# Designing an antibody Fv against a Trichoderma Cyanovirin-N domain-containing protein

Target sequence: MAFSQTAQDFRLDGSLLVATVATEAGDWVESVLDINEYIGNNDGFFEFGGSGIFDSVDVESWRLEGPLLITSLYRLDGSLAEEQVINLDDYIGNQDGVLVFNY

Starting Fv, with each chain numbered sequentially: VH: QVQLVQSGAELKKPGSSVKVSCKASGYSSTNAWFNWVKQAPGQGLEWIGRIHSVADYKHYNQDFKDKATLTVDKSTNTAYMELSSLRSEDTAVYYCARRFNNQLIDWGQGTLVTVSS VL: DIQMTQSPSTLSASVGDRVTITCKASENIRIYVSWYQQKPGKAPKLLIYGAYDLRTGVPSRFSGSGSGTDFTLTISSLQPDDFATYYCGQRRPPNQTFGQGTKVEVK

Here is the predicted structure of the unmutated complex.
């Protein structure tokens, strides 16, 4: 389930996705998901099922545009790859007020 | 290819301080995180902390928060570690390292700091 | 902090032997373990990351296994170049910690 449909004020804080999300009871609570636990860097491309992506992001390009996560990634050789984009709504849902990564 | 080149060996007296540098080089901006590791003579590895080259992120091992100060010069891609109030227990080789996907993939050559009277 | 306990501390082996080094984490760290090789006077060198994955250029005689808290580095047939000290390391936020090291001595 796409998290952005039941979330507001979602943002990045370092590697953390922080959002106010709806519970099944209708309350709004803060939930935090550490993207660094679920996504790595495959030599300049997002690596789903990996980890540690934040070690090698270009911090100035690391951002959200709506549910889209956007960044340039450093390759193993130190070169900077072109910006990559993923839609976090394809991977992150809201389970009763808790952001959950599904890969 | 990313390379980390550290400043040379230091001989220091107890009570003084030392500042070790680590310059990252390659064709693009180097590692956004610099990690520092201590290895005392005949001992294993102790992680000191890490610093981000662009954002003001610093994380210290609790055991080193009162000993080490990490800084970075973004314009030269150089990280610095300053050790204060040096004691004989601070004698060690100090490494800087680049982390990638939670792994320390590139290491500097090490800087020997010797503290003796 | 997550403590990493390596065993053995020292291991004597002959060329051709199968060498096994173990590392135990004080908490579940899933697969977030690395193995490093260090020769005297040199910086550590990453061999294995993510518990299983060999870094490019590392000989296939090196392998890693385990998940959760128990991890193993195996050298299937020890070569003269493998005489070194080996460390496990973990980085599950916020800390980076290392095992005490295992010195592999050629008999």
């Amino acid at each position: 389930m796409a998290f952005s449909q039941t979330a507001q004020d979602f943002r990045l804080d370092g590697s953390l996705l922080v959002a106010t999300v709806a519970t099944e009871a209708g309350d709004w609570v803060e939930s935090v998901l550490d993207i660094n636990e679920y996504i790595g860097n495959n030599d300049g491309f997002f690596e789903f099922g990996g980890s540690g992506i934040f070690d090698s992001v270009d911090v100035e390009s690391w951002r959200l545009e709506g549910p889209l996560l956007i960044t340039s990634l450093y390759r193993l050789d130190g070169s900077l790859a072109e910006e990559q984009v993923i839609n976090l709504d394809d991977y992150i849902g809201n389970q009763d007020g808790v952001l959950v990564f599904n890969y | 290819q990313v390379q980390l080149v550290q400043s040379g060996a230091e001989l220091k007296k107890p009570g003084s301080s030392v500042k070790v540098s680590c310059k990252a080089s390659g064709y693009s901006s180097t590692n956004a995180w610099f990690n520092w590791v201590k290895q005392a003579p005949g001992q294993g590895l102790e992680w000191i902390g890490r610093i981000h080259s662009v954002a003001d992120y610093k994380h210290y091992n609790q055991d080193f928060k009162d000993k080490a100060t990490l800084t970075v010069d973004k314009s030269t891609n150089t990280a610095y570690m300053e050790l204060s109030s040096l004691r004989s227990e601070d004698t060690a080789v100090y490494y800087c390292a680049r982390r990638f996907n939670n792994q320390l993939i590139d290491w500097g050559q090490g800087t020997l700091v010797t503290v003796s009277s | 902090d997550i403590q990493m306990t390596q065993s053995p501390s020292t291991l004597s082996a002959s060329v051709g032997d199968r060498v096994t080094i173990t590392c135990k984490a004080s908490e579940n760290i899933r697969i977030y373990v690395s193995w490093y090789q260090q020769k005297p006077g040199k910086a550590p060198k990453l061999l294995i990351y993510g518990a299983y994955d060999l870094r490019t250029g590392v000989p296939s005689r090196f392998s890693g296994s385990g998940s959760g808290t128990d991890f193993t580095l195996t050298i299937s047939s020890l070569q003269p170049d493998d005489f070194a000290t080996y460390y496990c390391g973990q980085r599950r936020p916020p800390n980076q910690t290392f095992g005490q090291g295992t010195k592999v001595e050629v008999k």

All structures and binding effects here are predictions, not measurements, and may be mistaken.

## CDR-H3 and neighboring loops

The first step models heavy-chain F100V, which appears to impair binding severely. In the starting design, Phe100 rests against target Asn41, Ser56, Arg75 and Leu76; with valine, no reliable complex emerges. A short, branched side chain probably cannot cover the surface that the ring spans.

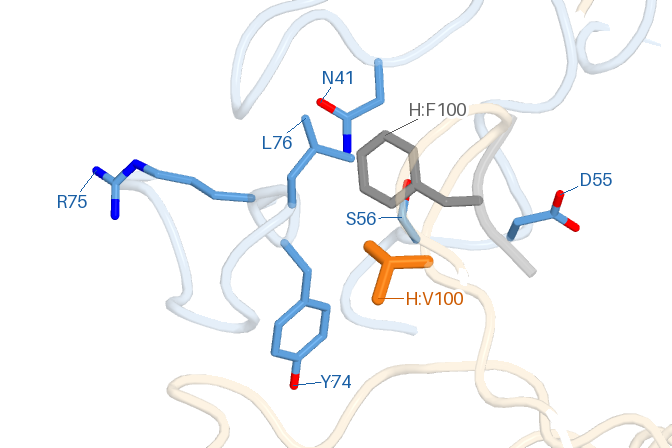
Heavy-chain F100V overlaid on the earlier pose near target Asn41, Ser56, Arg75 and Leu76, with the old side chain gray, the new one orange and target residues blue. Only one of the repeated predictions is pictured each time, with dashes for its possible hydrogen bonds; only those that persist from model to model count as bonds in the text.

In step 2, heavy-chain A32L and R99D with light-chain R30K are predicted to reduce affinity. Heavy-chain Arg99 lies against target Asp55, so aspartate there brings negative charges together. Light-chain Arg30 hydrogen-bonds to the backbone of target Glu37, a residue that lysine only grazes. Neither alanine nor leucine at heavy-chain position 32 holds a contact. Charge repulsion is a plausible cause, though it is not isolated.

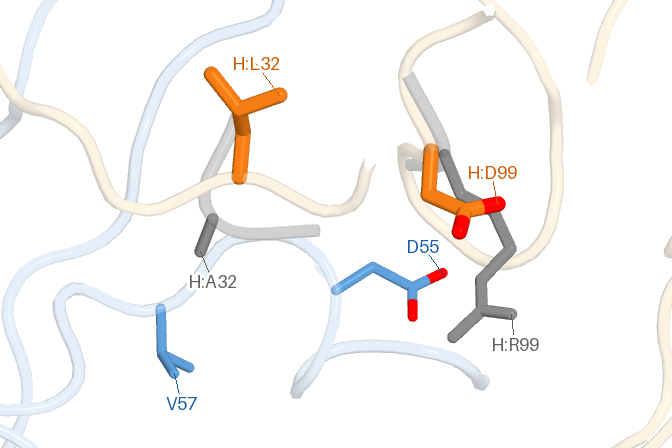
Heavy-chain R99D and A32L, with target Asp55 and Val57.

For step 3, the model estimates that heavy-chain N101R greatly diminishes binding. Asn101 sits against target Asn41 and hydrogen-bonds to its backbone, while its own backbone bonds to target Asp55. The arginine variant cannot be placed with confidence, suggesting that this site suits a compact amide better than a long, charged side chain.

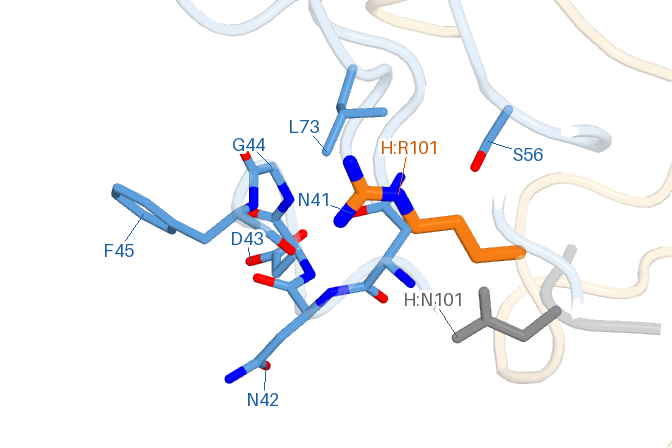
Heavy-chain N101R overlaid on the earlier pose near target Asn41, Asp43 and Ser56.

Step 4 combines heavy-chain S28Q and N101S with light-chain Y32V, and modeled binding falls sharply, leaving no dependable pose. Besides Asn101, this replaces heavy-chain Ser28, which touches target Ser79 and bonds to the Leu80 backbone, and light-chain Tyr32, which touches target Ser51 and bonds to the Glu37 backbone. Any of these losses could matter.

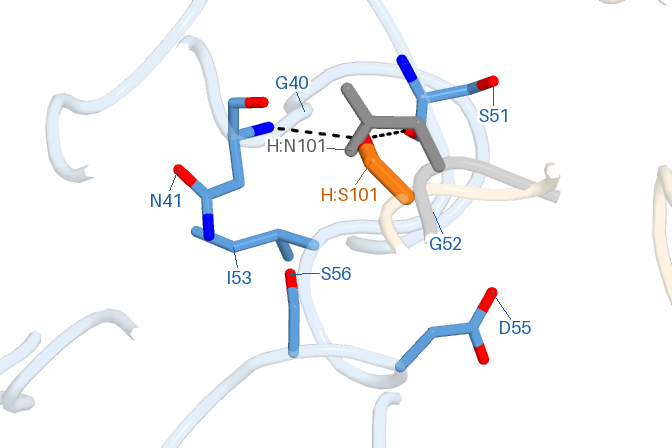
Heavy-chain N101S, with target Asn41, Asp55 and Ser56.

In step 5, the heavy-chain V54L, N101Y and I105V variant is strongly affinity-reducing in the prediction, and its placement is uncertain. In the starting design, Val54 meets target Glu60 and Ile105 brushes target Leu76. Replacing Asn101 is the thread shared with the previous two steps, although the other substitutions may contribute.

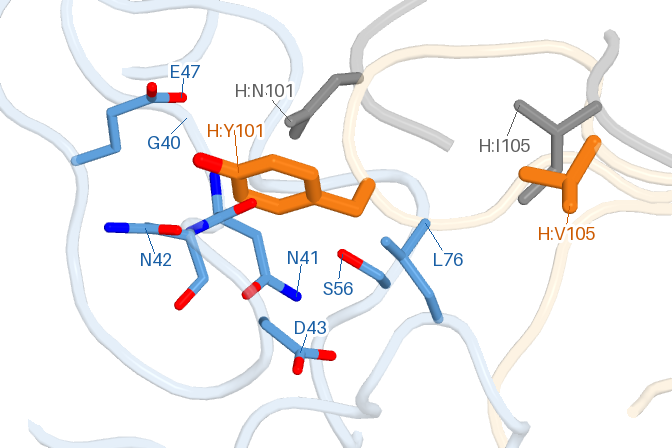
Heavy-chain N101Y and I105V overlaid on the earlier pose near target Asn41, Ser56 and Leu76.

## CDR-L3 and the target's Glu37 and Ser51

The model estimates that step 6, light-chain N95P, boosts binding, and it becomes the running best. Neither residue at position 95 keeps contact with the target. Nearby, however, light-chain Arg92 gains hydrogen bonds to target Ser51 and the Glu37 backbone, while light-chain Tyr32 leaves Ser51. Proline restricts backbone motion and may hold the loop in a shape that presents Arg92 to the target.

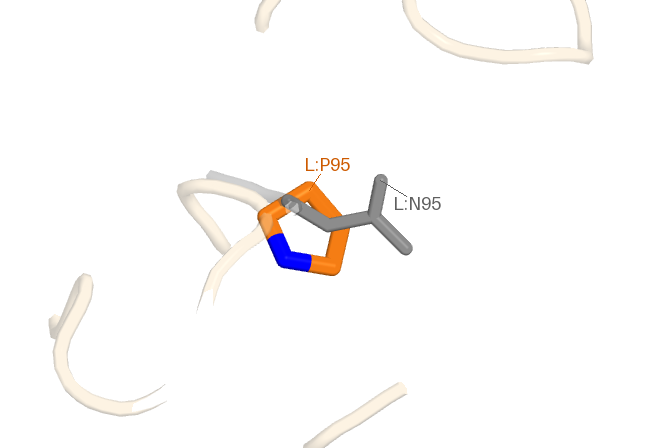
Light-chain N95P, with no target residue close enough to draw.

Step 7 models heavy-chain N101S with light-chain R92S, which appears to weaken binding greatly and gives no trustworthy complex. Along with its hydrogen bonds, Arg92 forms a salt bridge with target Glu37, for which serine has neither the reach nor the charge. Because Asn101 also changes, the cost cannot be apportioned.

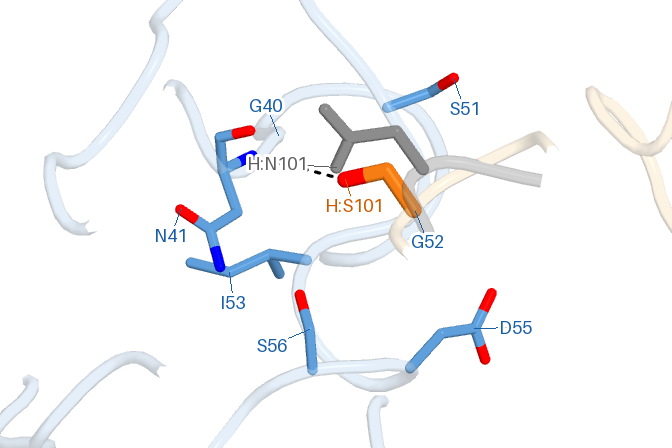
Heavy-chain N101S, with target Asn41, Ser51 and Asp55.

## The heavy-chain loops and their light-chain surroundings

In step 8, heavy-chain W33P, H52D and L104F are together predicted to enhance affinity, and all three join the running best. Trp33 lies against target Phe54 and Asp55 and bonds to the Phe54 backbone, whereas proline only skims Asp55 and Val57. Asp52 keeps the histidine's contact with target Val59, and position 104 stays out of steady contact.

Elsewhere in the heavy chain, Tyr27 gains target Gly78, Ser29 gains Tyr74, and Asn31 trades its Tyr74 contact for a hydrogen bond to Glu60. Target Asp55 loses its salt bridge with heavy-chain Arg50 and its bond to the Asn101 backbone. A resettled CDR-H1 may outweigh these losses, but no single substitution can be credited.

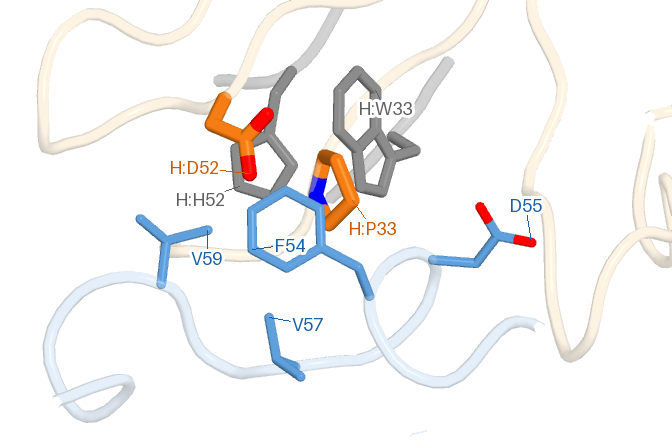
Heavy-chain W33P and H52D, with target Phe54, Asp55, Val57 and Val59.

For step 9, the model estimates that heavy-chain F100I and N102D with light-chain R91S sharply diminish binding, with no clear pose. The Phe100 ring is gone again, as is light-chain Arg91, which pairs with target Asp55. Heavy-chain Asn102 hydrogen-bonds to target Ser51 and, through its backbone, to Asp55, so aspartate would add negative charge near an acid. Each is a possible cause.

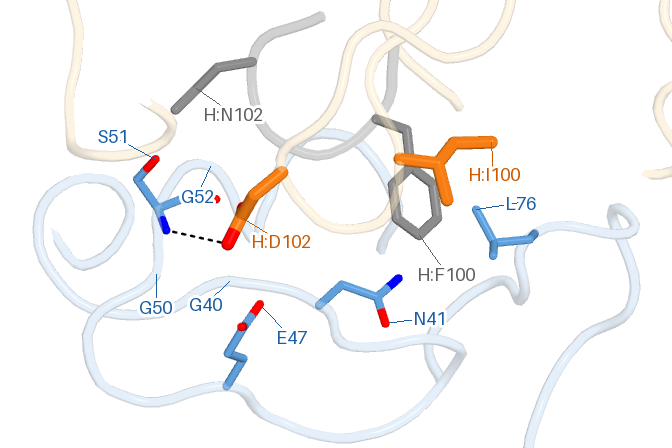
Heavy-chain F100I and N102D, with target Asn41, Ser51 and Leu76.

Step 10 models light-chain I31E and V33L, which appear to enhance binding and are carried into the running best. Neither position engages the target before or after. The new contacts arise in the heavy chain, where Ser29 meets target Leu80 and the Asn31 backbone bonds to target Tyr74. The effect is presumably indirect, and the contacts do not show how it arises.

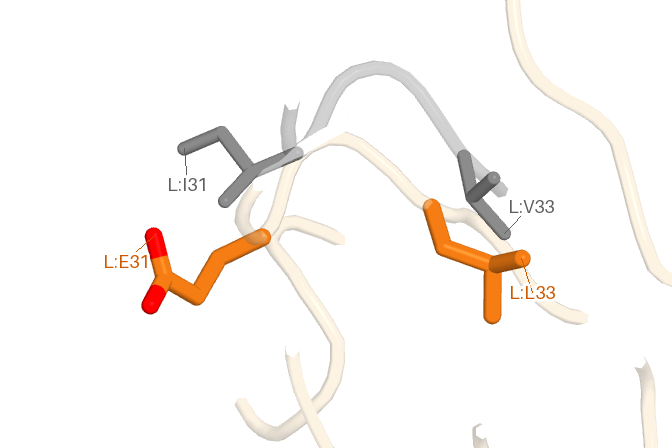
Light-chain I31E and V33L, with no target residue close enough to draw.

## Arginines and residues around the binding site

In step 11, heavy-chain G26A with light-chain R92F is predicted to reduce affinity heavily, and the binding pose is unresolved. Gly26 only borders target Asp77 and Gly78. Phenylalanine cannot reproduce Arg92's salt bridge or side-chain hydrogen bond to target Glu37, which is the likelier explanation, although alanine could also restrict the heavy-chain loop.

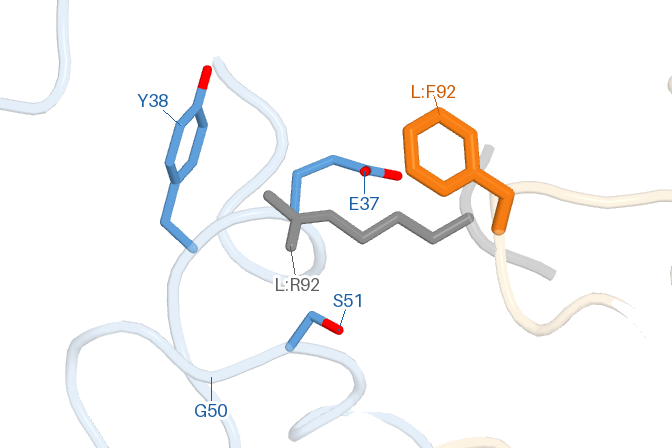
Light-chain R92F overlaid on the earlier pose near target Glu37 and Ser51.

The model estimates that step 12, heavy-chain R50H, greatly diminishes binding. In the running best, Arg50 lies against target Phe54 and bonds to its backbone, as heavy-chain Trp33 did at the start. Histidine, probably too short, loses touch with the target. CDR-H1 also gives up contacts with target Tyr74, Ser79 and Leu80, and a new bond from light-chain Tyr32 to the target Gly49 backbone does not compensate.

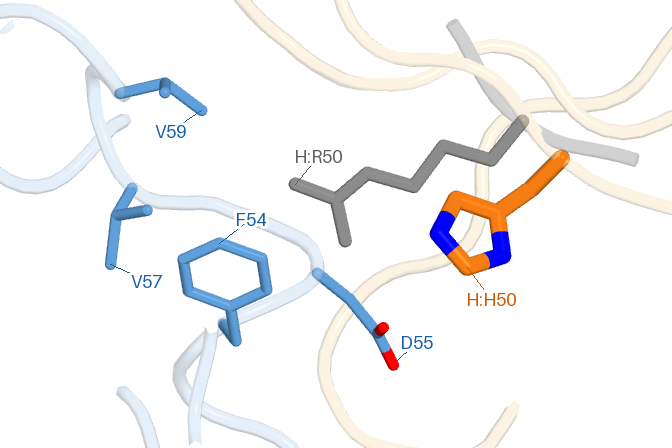
Heavy-chain R50H, with target Phe54, Asp55, Val57 and Val59.

Step 13 models heavy-chain R98Y, which appears to impair binding markedly. Arg98 hydrogen-bonds to the backbone of target Arg75 and Leu76, a job well suited to a guanidinium group with several donors. Tyrosine makes no lasting contact, and CDR-H1 loses interactions with target Glu60, Gly78 and Leu80, although heavy-chain Arg50 regains its salt bridge with target Asp55.

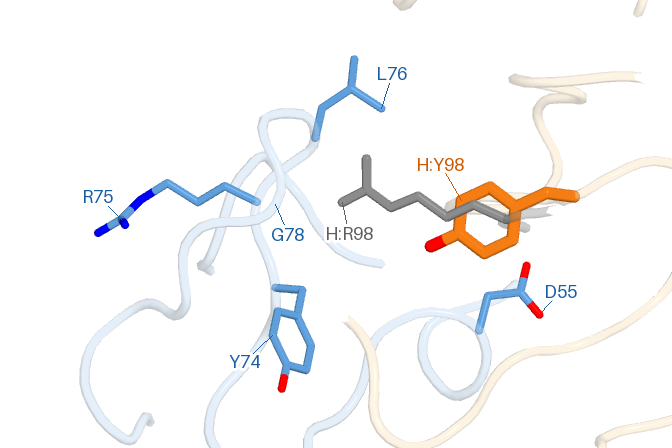
Heavy-chain R98Y, with target Tyr74, Arg75 and Leu76.

In step 14, heavy-chain F100L with light-chain R91K brings a large predicted loss of affinity and no credible pose. Arg91 by now only grazes target Asn36 and Asp55, and lysine keeps its charge, so suspicion falls on position 100. Leucine, like valine and isoleucine, is hydrophobic but lacks the broad, flat ring.

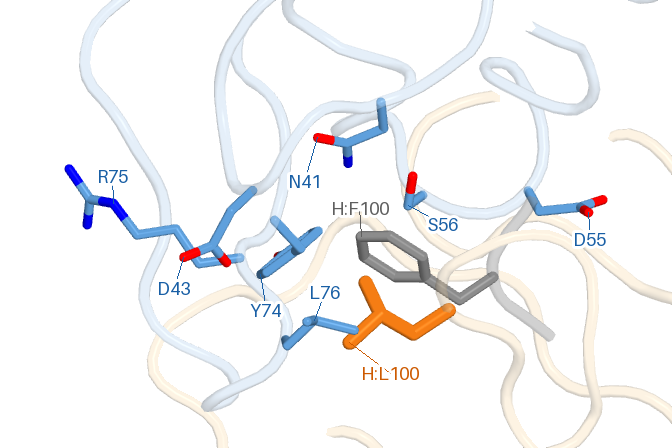
Heavy-chain F100L overlaid on the earlier pose near target Asn41, Ser56, Arg75 and Leu76.

For step 15, the model estimates that heavy-chain P33G substantially diminishes binding. Glycine loses proline's faint contacts with target Asp55 and Val57, and heavy-chain Ser28 and Ser29 lose contacts with target Tyr74, Ser79 and Leu80. The salt bridge from heavy-chain Arg50 to Asp55 returns, again without rescuing the design. Since tryptophan also serves here, glycine may simply leave the loop too flexible or poorly supported.

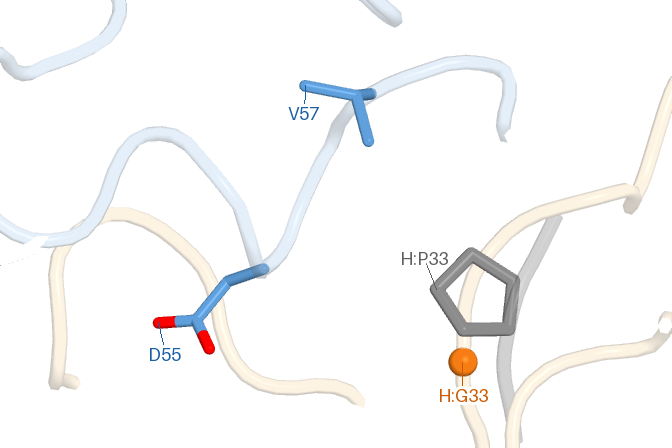
Heavy-chain P33G, with target Asp55 and Val57.

## The assembled interface

The best design overall comes from step 10 and carries heavy-chain W33P, H52D and L104F with light-chain I31E, V33L and N95P. Its interface is modeled with confidence, and it is predicted to bind far better than the starting Fv.

Final sequence: VH: QVQLVQSGAELKKPGSSVKVSCKASGYSSTNAPFNWVKQAPGQGLEWIGRIDSVADYKHYNQDFKDKATLTVDKSTNTAYMELSSLRSEDTAVYYCARRFNNQFIDWGQGTLVTVSS VL: DIQMTQSPSTLSASVGDRVTITCKASENIREYLSWYQQKPGKAPKLLIYGAYDLRTGVPSRFSGSGSGTDFTLTISSLQPDDFATYYCGQRRPPPQTFGQGTKVEVK

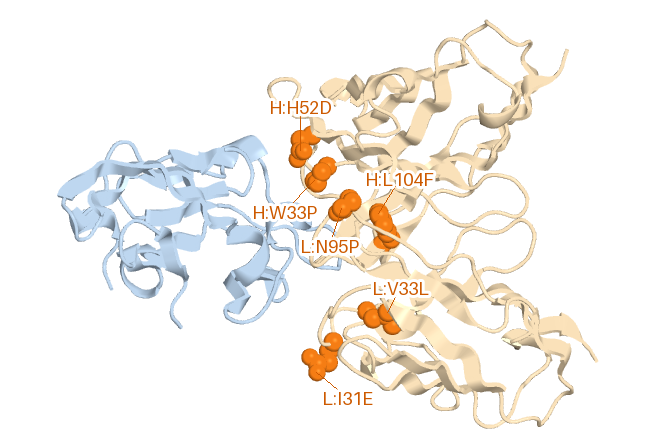
The final complex, with the target pale blue, the binder pale orange and side chains that differ from the start as orange spheres.

The predictions favor a CDR-H3 with an aromatic ring at heavy-chain position 100, spanning target Asn41, Ser56, Arg75 and Leu76, and a compact amide at 101 for the Asn41 backbone. They also favor long hydrogen-bond donors for the target's backbone: heavy-chain Arg98 at Arg75 and Leu76, and heavy-chain Arg50 at Phe54. Positive charge seems to suit the target's acids, with heavy-chain Arg99 at Asp55 and light-chain Arg92 at Glu37, though neither is tested alone.

Around this core, the favored design sets heavy-chain residues 27 to 32 against target Tyr74 and Gly78 to Leu80, with Asn31 bonding to Asp58 and Glu60. Its substitutions mostly make little direct contact, and the prolines at heavy-chain 33 and light-chain 95 probably help shape their loops. The predictions argue against aliphatic residues at heavy-chain 100, replacing Asn101 or the backbone-binding arginines, glycine at heavy-chain 33 and, more tentatively, added negative charge beside target Asp55.